# What Makes a Nanobody Better Against an Aromatic-Ring-Hydroxylating Dioxygenase

The target is an aromatic-ring-hydroxylating dioxygenase from Pseudomonadota, possibly one domain of it: MTMNRAGVEDFLFYEAELLDAWETEQWATLYTEDALYEVTSPACEDPAGADARNTLFLISDRIDRIRGRATRLTKKTAHAEYPRSKTRHMITNVRVTGGEGDETKARANFAVFRTKEDTSTIYMGEALFTLVETANGVRIRHKRCTLDLNSLYNQGRLTIIL

The starting nanobody, with residues numbered sequentially along the chain: QVQLQESGGGLVQAGGSLRLSCAASGSIFSRYQAGWYRQAPGKEREFVATITSSGITFYADSVKGRFTISRDNAKNTVYLQMNSLKPEDTAVYYCAVNKYQFDFDEESFLYWGQGTQVTVSS

Every structure and every binding outcome below is computed from models of the two proteins together; none has been measured.

## F58L

Phe58 sits in the binder's CDR2, where it packs on the target's Glu133 and Val138. This candidate replaces it with leucine, which is still greasy but has no ring. What does F58L do to the interaction with the target?

Result: It is predicted to loosen the interaction. Leu58 only grazes Glu133 and Val138, and a new contact between the binder's Ile56 and the target's Ala6 does not make up for that. Leucine probably offers too little surface here. The reference keeps Phe58.

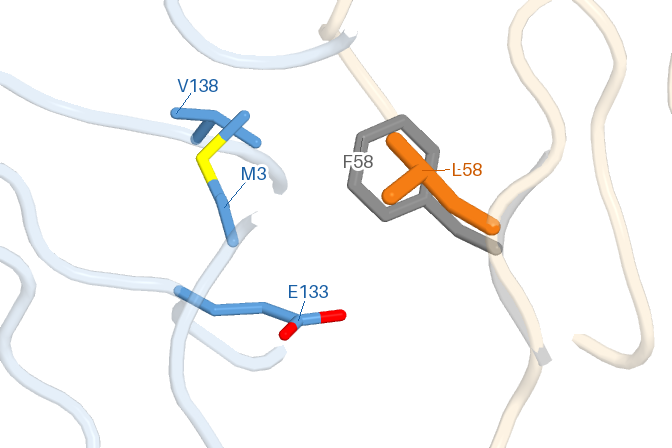
Close-up of F58L, with the old side chain in gray, the new one in orange and the target's Met3, Glu133 and Val138 in blue. Each close-up shows one of several predicted models, with close polar atoms joined by dashes; the text counts only contacts that most of the models share.

## D105N

Asp105, in CDR3, lies at the edge of the contact area, with only slight contact to the target's Asn136. The change to asparagine keeps the size similar but removes the negative charge. Is D105N a gain, a loss or neutral for binding?

Result: A predicted gain. The contact with Asn136 looks as slight as before, so contacts alone don't explain the improvement. Losing the charge may be what helps. Asn105 is carried forward into the reference.

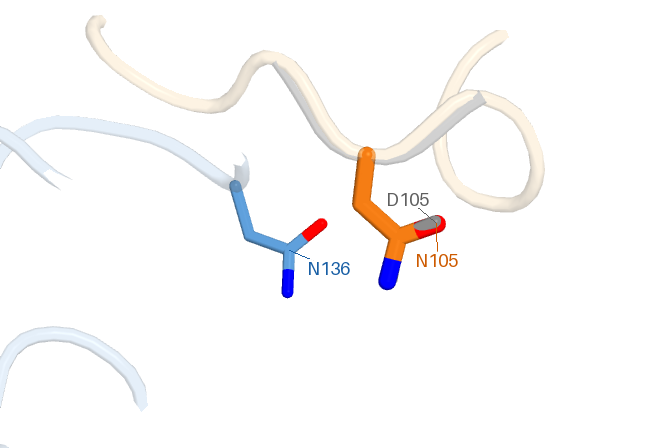
Close-up of D105N beside the target's Asn136.

## S54R

Ser54, in CDR2, hydrogen-bonds to the target's Asp10. Arginine is much longer and positively charged, so it could meet that acid differently. What is the binding consequence of S54R?

Result: None, by prediction. Arg54 packs on Asp10 and forms a salt bridge with it, yet the candidate ranks about level with the reference. The new charge pair probably just replaces the hydrogen bond, with little net benefit. Ser54 stays.

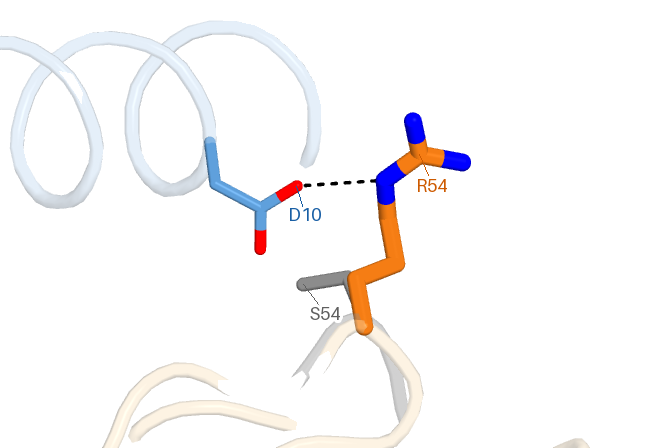
Close-up of S54R beside the target's Asp10.

## F102V

Phe102, in CDR3, packs on the target's Asp10, Phe11, Tyr14 and Val138, while its backbone hydrogen-bonds to Val138 and Arg139. Valine is greasy too, but much smaller. Could F102V boost the binder's hold on the target?

Result: No, it is predicted to weaken binding, and by a wide margin. The modeled binder shifts on the target. Val102 packs on Tyr14 and Leu30 and keeps only the backbone bond to Arg139. The binder's Arg31 gains a salt bridge with Asp10, but Ser54 and Ile56 lose their contacts there. Valine is probably too small to fill the space the ring occupied. The reference keeps Phe102.

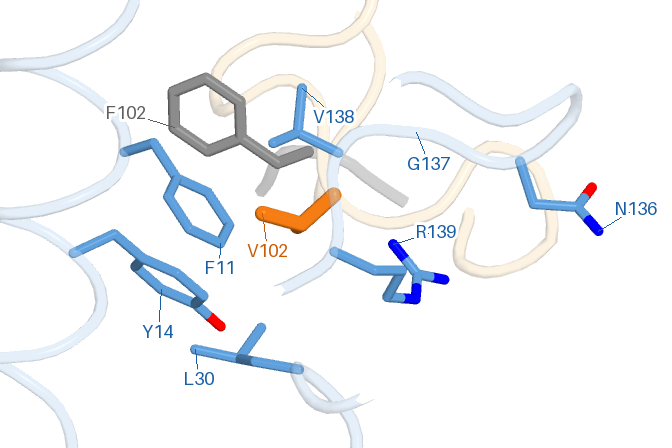
Close-up of F102V with the target's Phe11, Tyr14, Leu30, Asn136, Gly137, Val138 and Arg139.

## Y100M, F102L and F104D

Three CDR3 changes arrive together. Tyr100 packs on the target's Gln26, Phe102 has the contacts just described, and Phe104 packs on Asn136 and Gly137 while pairing backbone to backbone with Asn136. Methionine, leucine and aspartate take their places. What does the trio do to the interaction?

Result: It is predicted to loosen it severely. The model no longer settles on a trustworthy placement, so no new contacts can be read. Removing three aromatic rings at once, and adding a charge, is a plausible cause, but the blame can't be divided among the changes. All three are dropped.

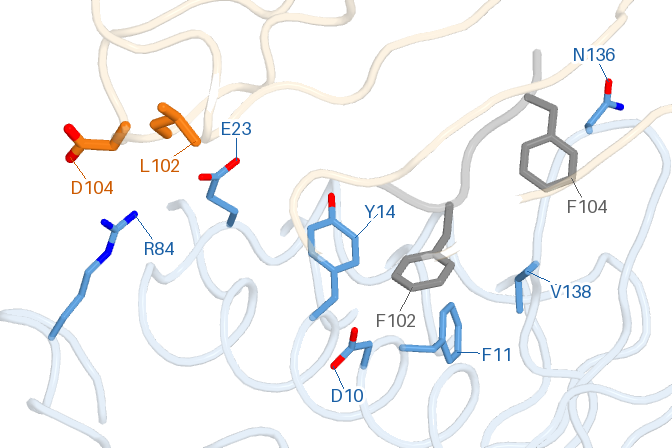
Close-up of F102L and F104D, laid onto the earlier design's pose, with the target's Asp10, Phe11, Tyr14, Glu23, Arg84, Asn136 and Val138.

## S54D, Q101K and F104Y

Ser54 hydrogen-bonds to the target's Asp10. Gln101, in CDR3, packs on Tyr14 and bonds to it through its backbone. Phe104 covers Asn136 and Gly137. This candidate puts in aspartate, lysine and tyrosine. Gain, loss or neutral?

Result: A large predicted loss. Again the modeled placement is unreliable, so the new contacts stay unknown. Asp54 would bring a negative charge toward the negative Asp10, which may contribute, but the trial can't separate it from the other two. The reference is unchanged.

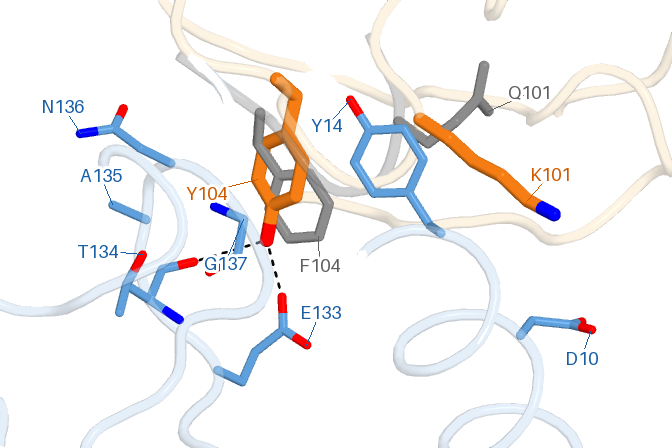
Close-up of Q101K and F104Y with the target's Asp10, Tyr14, Glu133, Thr134, Ala135, Asn136 and Gly137.

## R31D, Y100L and D103H

Arg31, in CDR1, has no steady contact with the target. Tyr100 packs on Gln26, and Asp103, in CDR3, forms a salt bridge with the target's Arg139. The new residues are aspartate, leucine and histidine. What is the consequence for binding?

Result: Decline, and a steep one by prediction. No dependable placement emerges. Losing the negative partner of Arg139 is one likely contributor, though the three changes can't be told apart. None is kept.

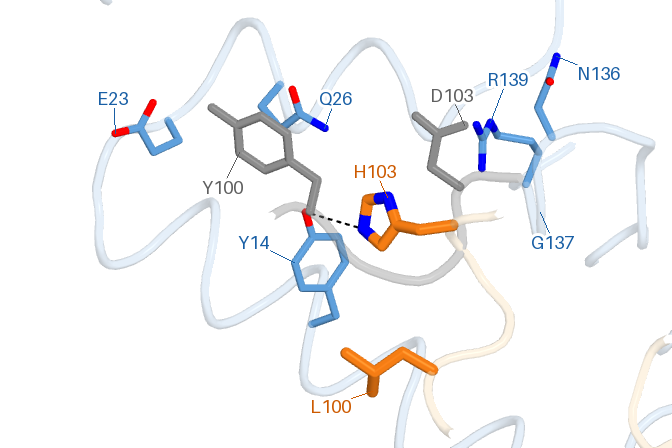
Close-up of Y100L and D103H with the target's Tyr14, Glu23, Gln26, Asn136, Gly137 and Arg139.

## F104T

Phe104 is now changed alone. It packs on the target's Asn136 and Gly137 and pairs through its backbone with Asn136. Threonine is small and polar. Could F104T boost binding?

Result: No, binding is predicted to drop greatly. Thr104 keeps the backbone pairing, and its side chain hydrogen-bonds to the backbone of Ala135, but the packing on Asn136 and Gly137 is gone. Phe58 also loses its contact with Glu133. One added hydrogen bond probably can't repay the lost aromatic surface. Phe104 stays.

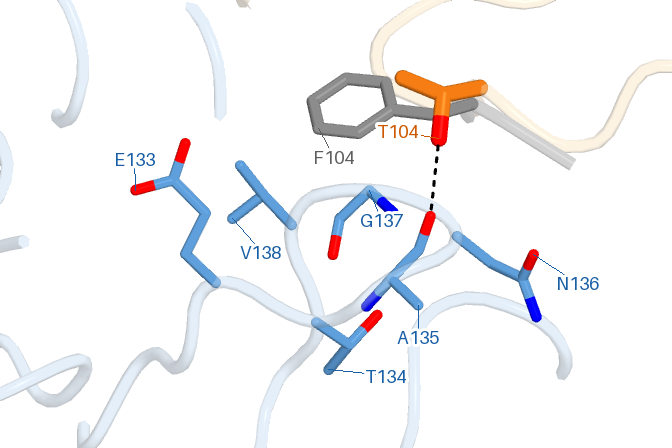
Close-up of F104T with the target's Glu133, Thr134, Ala135, Asn136, Gly137 and Val138.

## F104W

The same position now goes the other way in size. Phe104, with its packing on Asn136 and Gly137, becomes tryptophan, a larger aromatic that can also hydrogen-bond. What does F104W do to the interaction?

Result: It is predicted to tighten it. Trp104 packs on Glu133, Ala135, Asn136, Gly137 and Val138, its side chain bonds to the backbone of Ala135, and the backbone pairing with Asn136 remains. The broader ring system likely covers more of the target's surface. Trp104 joins Asn105 in the reference.

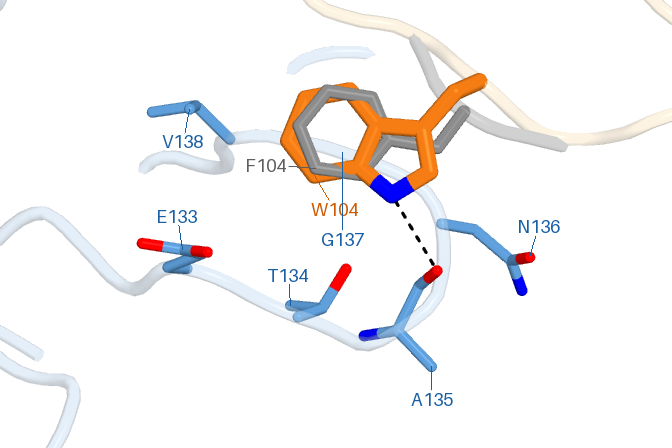
Close-up of F104W with the target's Glu133, Thr134, Ala135, Asn136, Gly137 and Val138.

## F102V, with Trp104 in place

Phe102 still packs on the target's Asp10, Phe11, Tyr14 and Val138, and its backbone still bonds to Val138 and Arg139. Valine is tried again, now beside the larger Trp104. Is it a gain, a loss or neutral?

Result: A large predicted loss. The binder shifts once more. Val102 reaches Phe11 and Tyr14 but loses Asp10 and Val138, and Arg31's salt bridge with Asp10 again comes at the cost of contacts from Ser54 and Ile56. Trp104 evidently doesn't compensate for the missing ring. Phe102 stays.

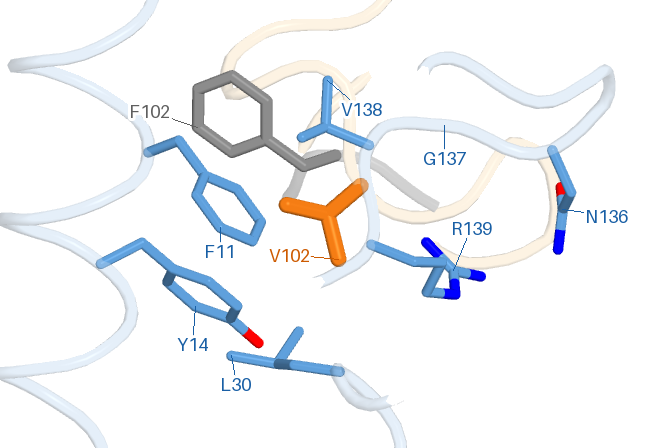
Close-up of F102V with the target's Phe11, Tyr14, Leu30, Asn136, Gly137, Val138 and Arg139.

## W104R

Trp104 packs across the target from Glu133 to Val138 and bonds to the backbone of Ala135. Arginine is long and positive, with acidic Glu133 nearby. What is the consequence for binding?

Result: Decline, by prediction. Arg104 does form a salt bridge with Glu133 and bonds to the backbones of Thr134 and Ala135. But its packing on Val138 is gone, Phe58 loses Glu133, and Asn105 loses a backbone bond to Asn136. Charge seems a poor substitute for aromatic surface here. The reference keeps Trp104.

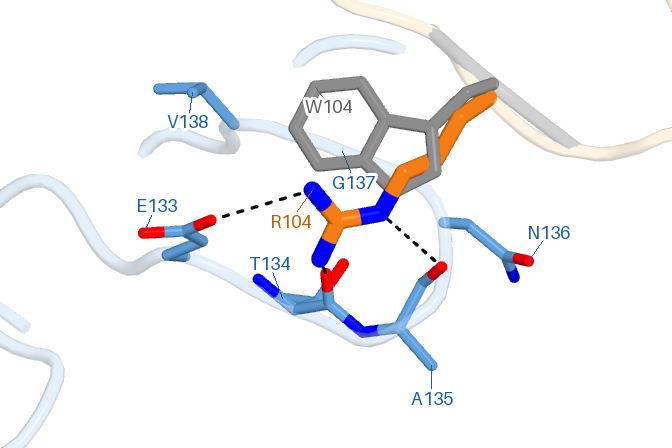
Close-up of W104R with the target's Glu133, Thr134, Ala135, Asn136, Gly137 and Val138.

## F58K, Q101A and W104N

Phe58 packs on the target's Glu133 and Val138, Gln101 on Tyr14, and Trp104 on the stretch from Glu133 to Val138. Lysine, alanine and asparagine replace them. Could this trio boost binding?

Result: No, the prediction is a drastic fall in binding. The modeled placement can't be trusted, so the new contacts are unknown. Two aromatic side chains disappear together, a likely cause, but the share of each change is unresolved. None is adopted.

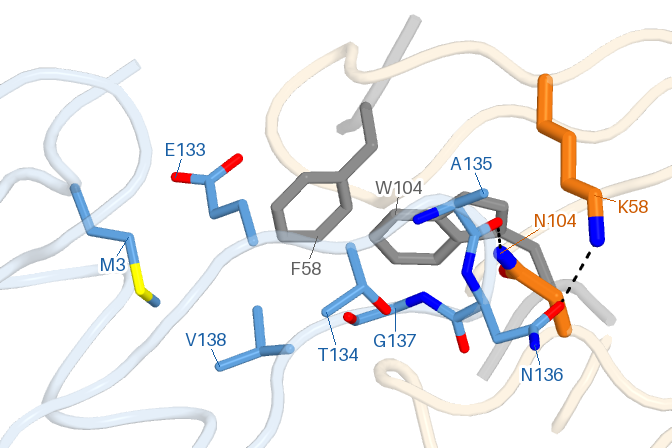
Close-up of F58K and W104N with the target's Met3, Glu133, Thr134, Ala135, Asn136, Gly137 and Val138.

## A34V, S54G and I56T

Ala34, in CDR1, has no steady contact with the target. In CDR2, Ser54 hydrogen-bonds to Asp10, and Ile56 packs on Gly7 and Asp10. The candidate carries valine, glycine and threonine instead. What does this set do to the interaction?

Result: It is predicted to tighten it. Gly54 barely meets Asp10, but Thr56 hydrogen-bonds to that acid while still packing on Gly7, and the binder's Thr52 gains a bond to Asp10 as well. Polar partners for Asp10 probably help, though the credit can't be split three ways. All three changes enter the reference.

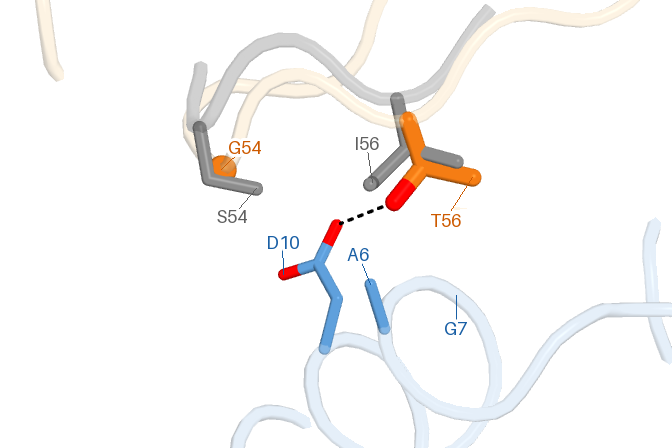
Close-up of S54G and I56T with the target's Ala6, Gly7 and Asp10.

## W104H

Trp104 again packs from Glu133 to Val138 and bonds to Ala135's backbone. Histidine keeps a ring, but a small, polar one. Is W104H a gain, a loss or neutral?

Result: A predicted loss. His104 keeps the backbone pairing with Asn136 and packs on Asn136 and Gly137, but no longer reaches Glu133, Ala135 or Val138. The smaller ring likely covers too little. Trp104 stays.

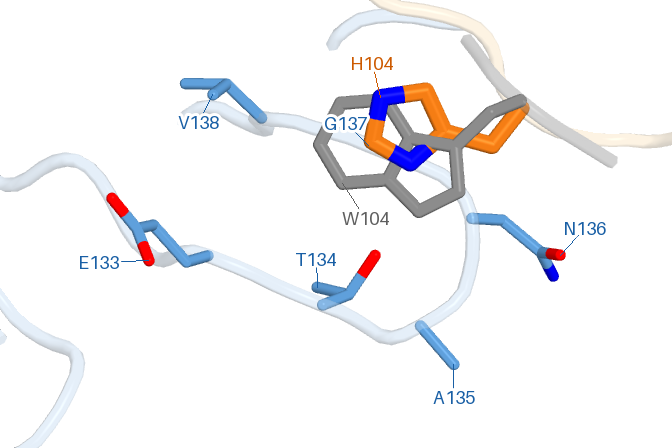
Close-up of W104H with the target's Glu133, Thr134, Ala135, Asn136, Gly137 and Val138.

## F102V, with the new CDR2

Phe102 has the same contacts as before, centered on Asp10, Phe11, Tyr14 and Val138. Valine now meets a reference with Gly54 and Thr56. What happens to binding?

Result: Decline, predicted to be large. The binder adopts a different pose, in which Val102 packs on Phe11, Tyr14 and Leu30 and both backbone bonds are lost. The shortfall in size probably matters whatever the CDR2 background. Phe102 remains.

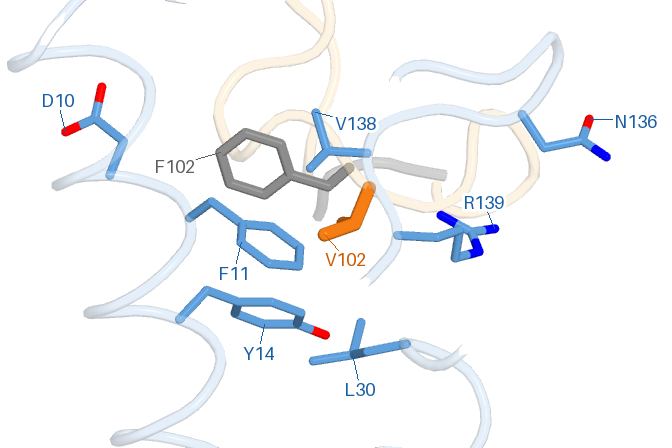
Close-up of F102V with the target's Asp10, Phe11, Tyr14, Leu30, Asn136, Val138 and Arg139.

## F102Y

Tyrosine keeps Phe102's ring, which packs on Asp10, Phe11, Tyr14 and Val138, and adds a hydroxyl. Could F102Y boost binding?

Result: No, it is predicted to make binding weaker. Tyr102 keeps every contact of Phe102 and adds a hydrogen bond to Asp10, but Thr56 loses its contacts with Gly7 and Asp10. The extra hydroxyl may crowd that shared spot. The reference keeps phenylalanine.

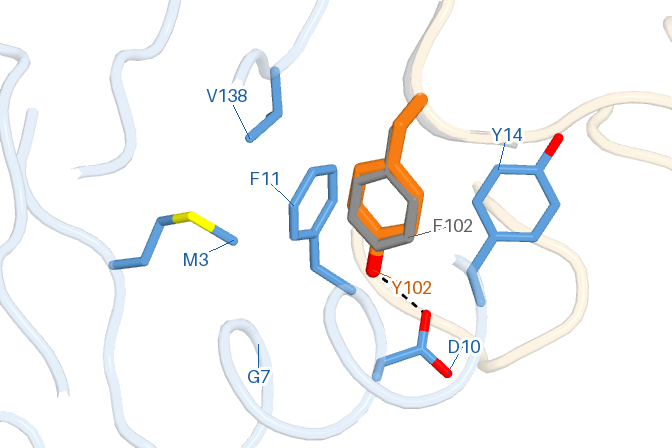
Close-up of F102Y with the target's Met3, Gly7, Asp10, Phe11, Tyr14 and Val138.

## N105S

Asn105 packs on the target's Asn136. Serine is smaller, and likewise polar and uncharged. What does N105S do to the interaction?

Result: Nothing notable; the interaction is predicted to hold. Ser105 still packs on Asn136. Being uncharged may matter more here than exact size. Asn105 stays.

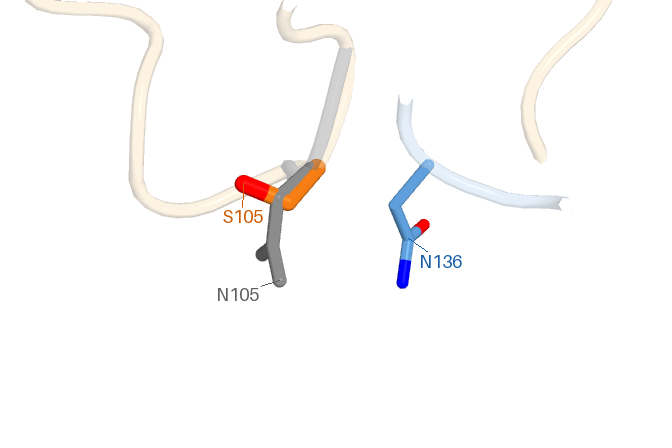
Close-up of N105S beside the target's Asn136.

## G54P, F102V and N105S

Gly54 barely meets Asp10, Phe102 has its usual broad contacts, and Asn105 packs on Asn136. Proline, valine and serine come in together. Gain, loss or neutral?

Result: A large predicted loss, with no reliable placement to read contacts from. Valine at 102 did badly alone and serine at 105 did not, so Val102 is a likely contributor; proline's part is unknown. The reference stands.

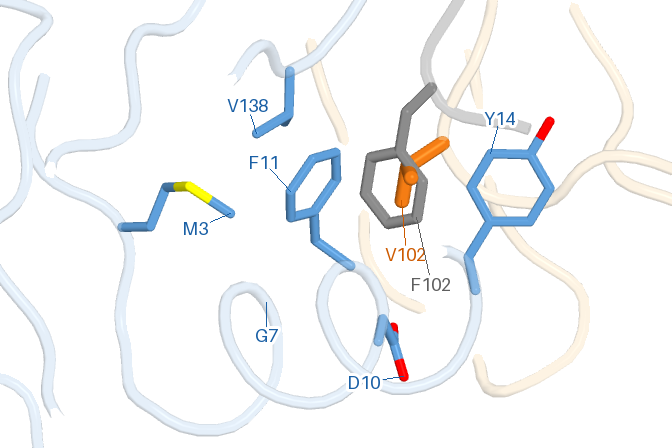
Close-up of F102V with the target's Met3, Gly7, Asp10, Phe11, Tyr14 and Val138.

## The best design

The best design carries A34V, S54G, I56T, F104W and D105N, and is predicted to be far better than the start: QVQLQESGGGLVQAGGSLRLSCAASGSIFSRYQVGWYRQAPGKEREFVATITSGGTTFYADSVKGRFTISRDNAKNTVYLQMNSLKPEDTAVYYCAVNKYQFDWNEESFLYWGQGTQVTVSS

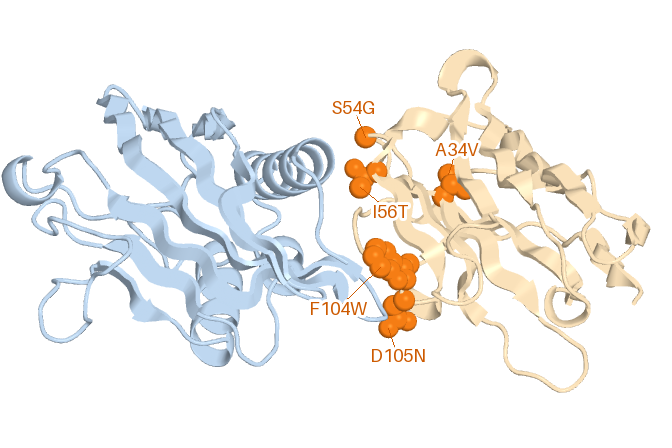
The whole final complex, with the target in pale blue, the binder in pale orange and the side chains that differ from the start as orange spheres.

## What this target wants from a binder

The predictions favor an aromatic core. Position 102 wants phenylalanine: valine fails badly in every background, and even tyrosine costs something. Position 104 wants the broadest aromatic, with tryptophan ahead of phenylalanine, while threonine, arginine and histidine all fall short despite keeping some hydrogen bonds. Position 58 favors phenylalanine over leucine.

Around that core, polar groups suit the target's Asp10. Threonine at 56 appears to serve well, though it was tested only alongside A34V and S54G. Position 54 has some latitude: serine and arginine rank alike and glycine sits in the best design, while aspartate and proline appeared only in combinations that failed. At 105, uncharged asparagine or serine is favored over aspartate. Asp103, paired with the target's Arg139, looks worth keeping, as do Tyr100 and Gln101, but these three were changed only in combinations, so the evidence is indirect.

What to avoid is trading aromatic surface at 102 or 104 for a small or charged side chain, even when a new hydrogen bond or salt bridge appears in return. Replacing several contact residues at once is also risky: the one trio that helped left the aromatic core alone.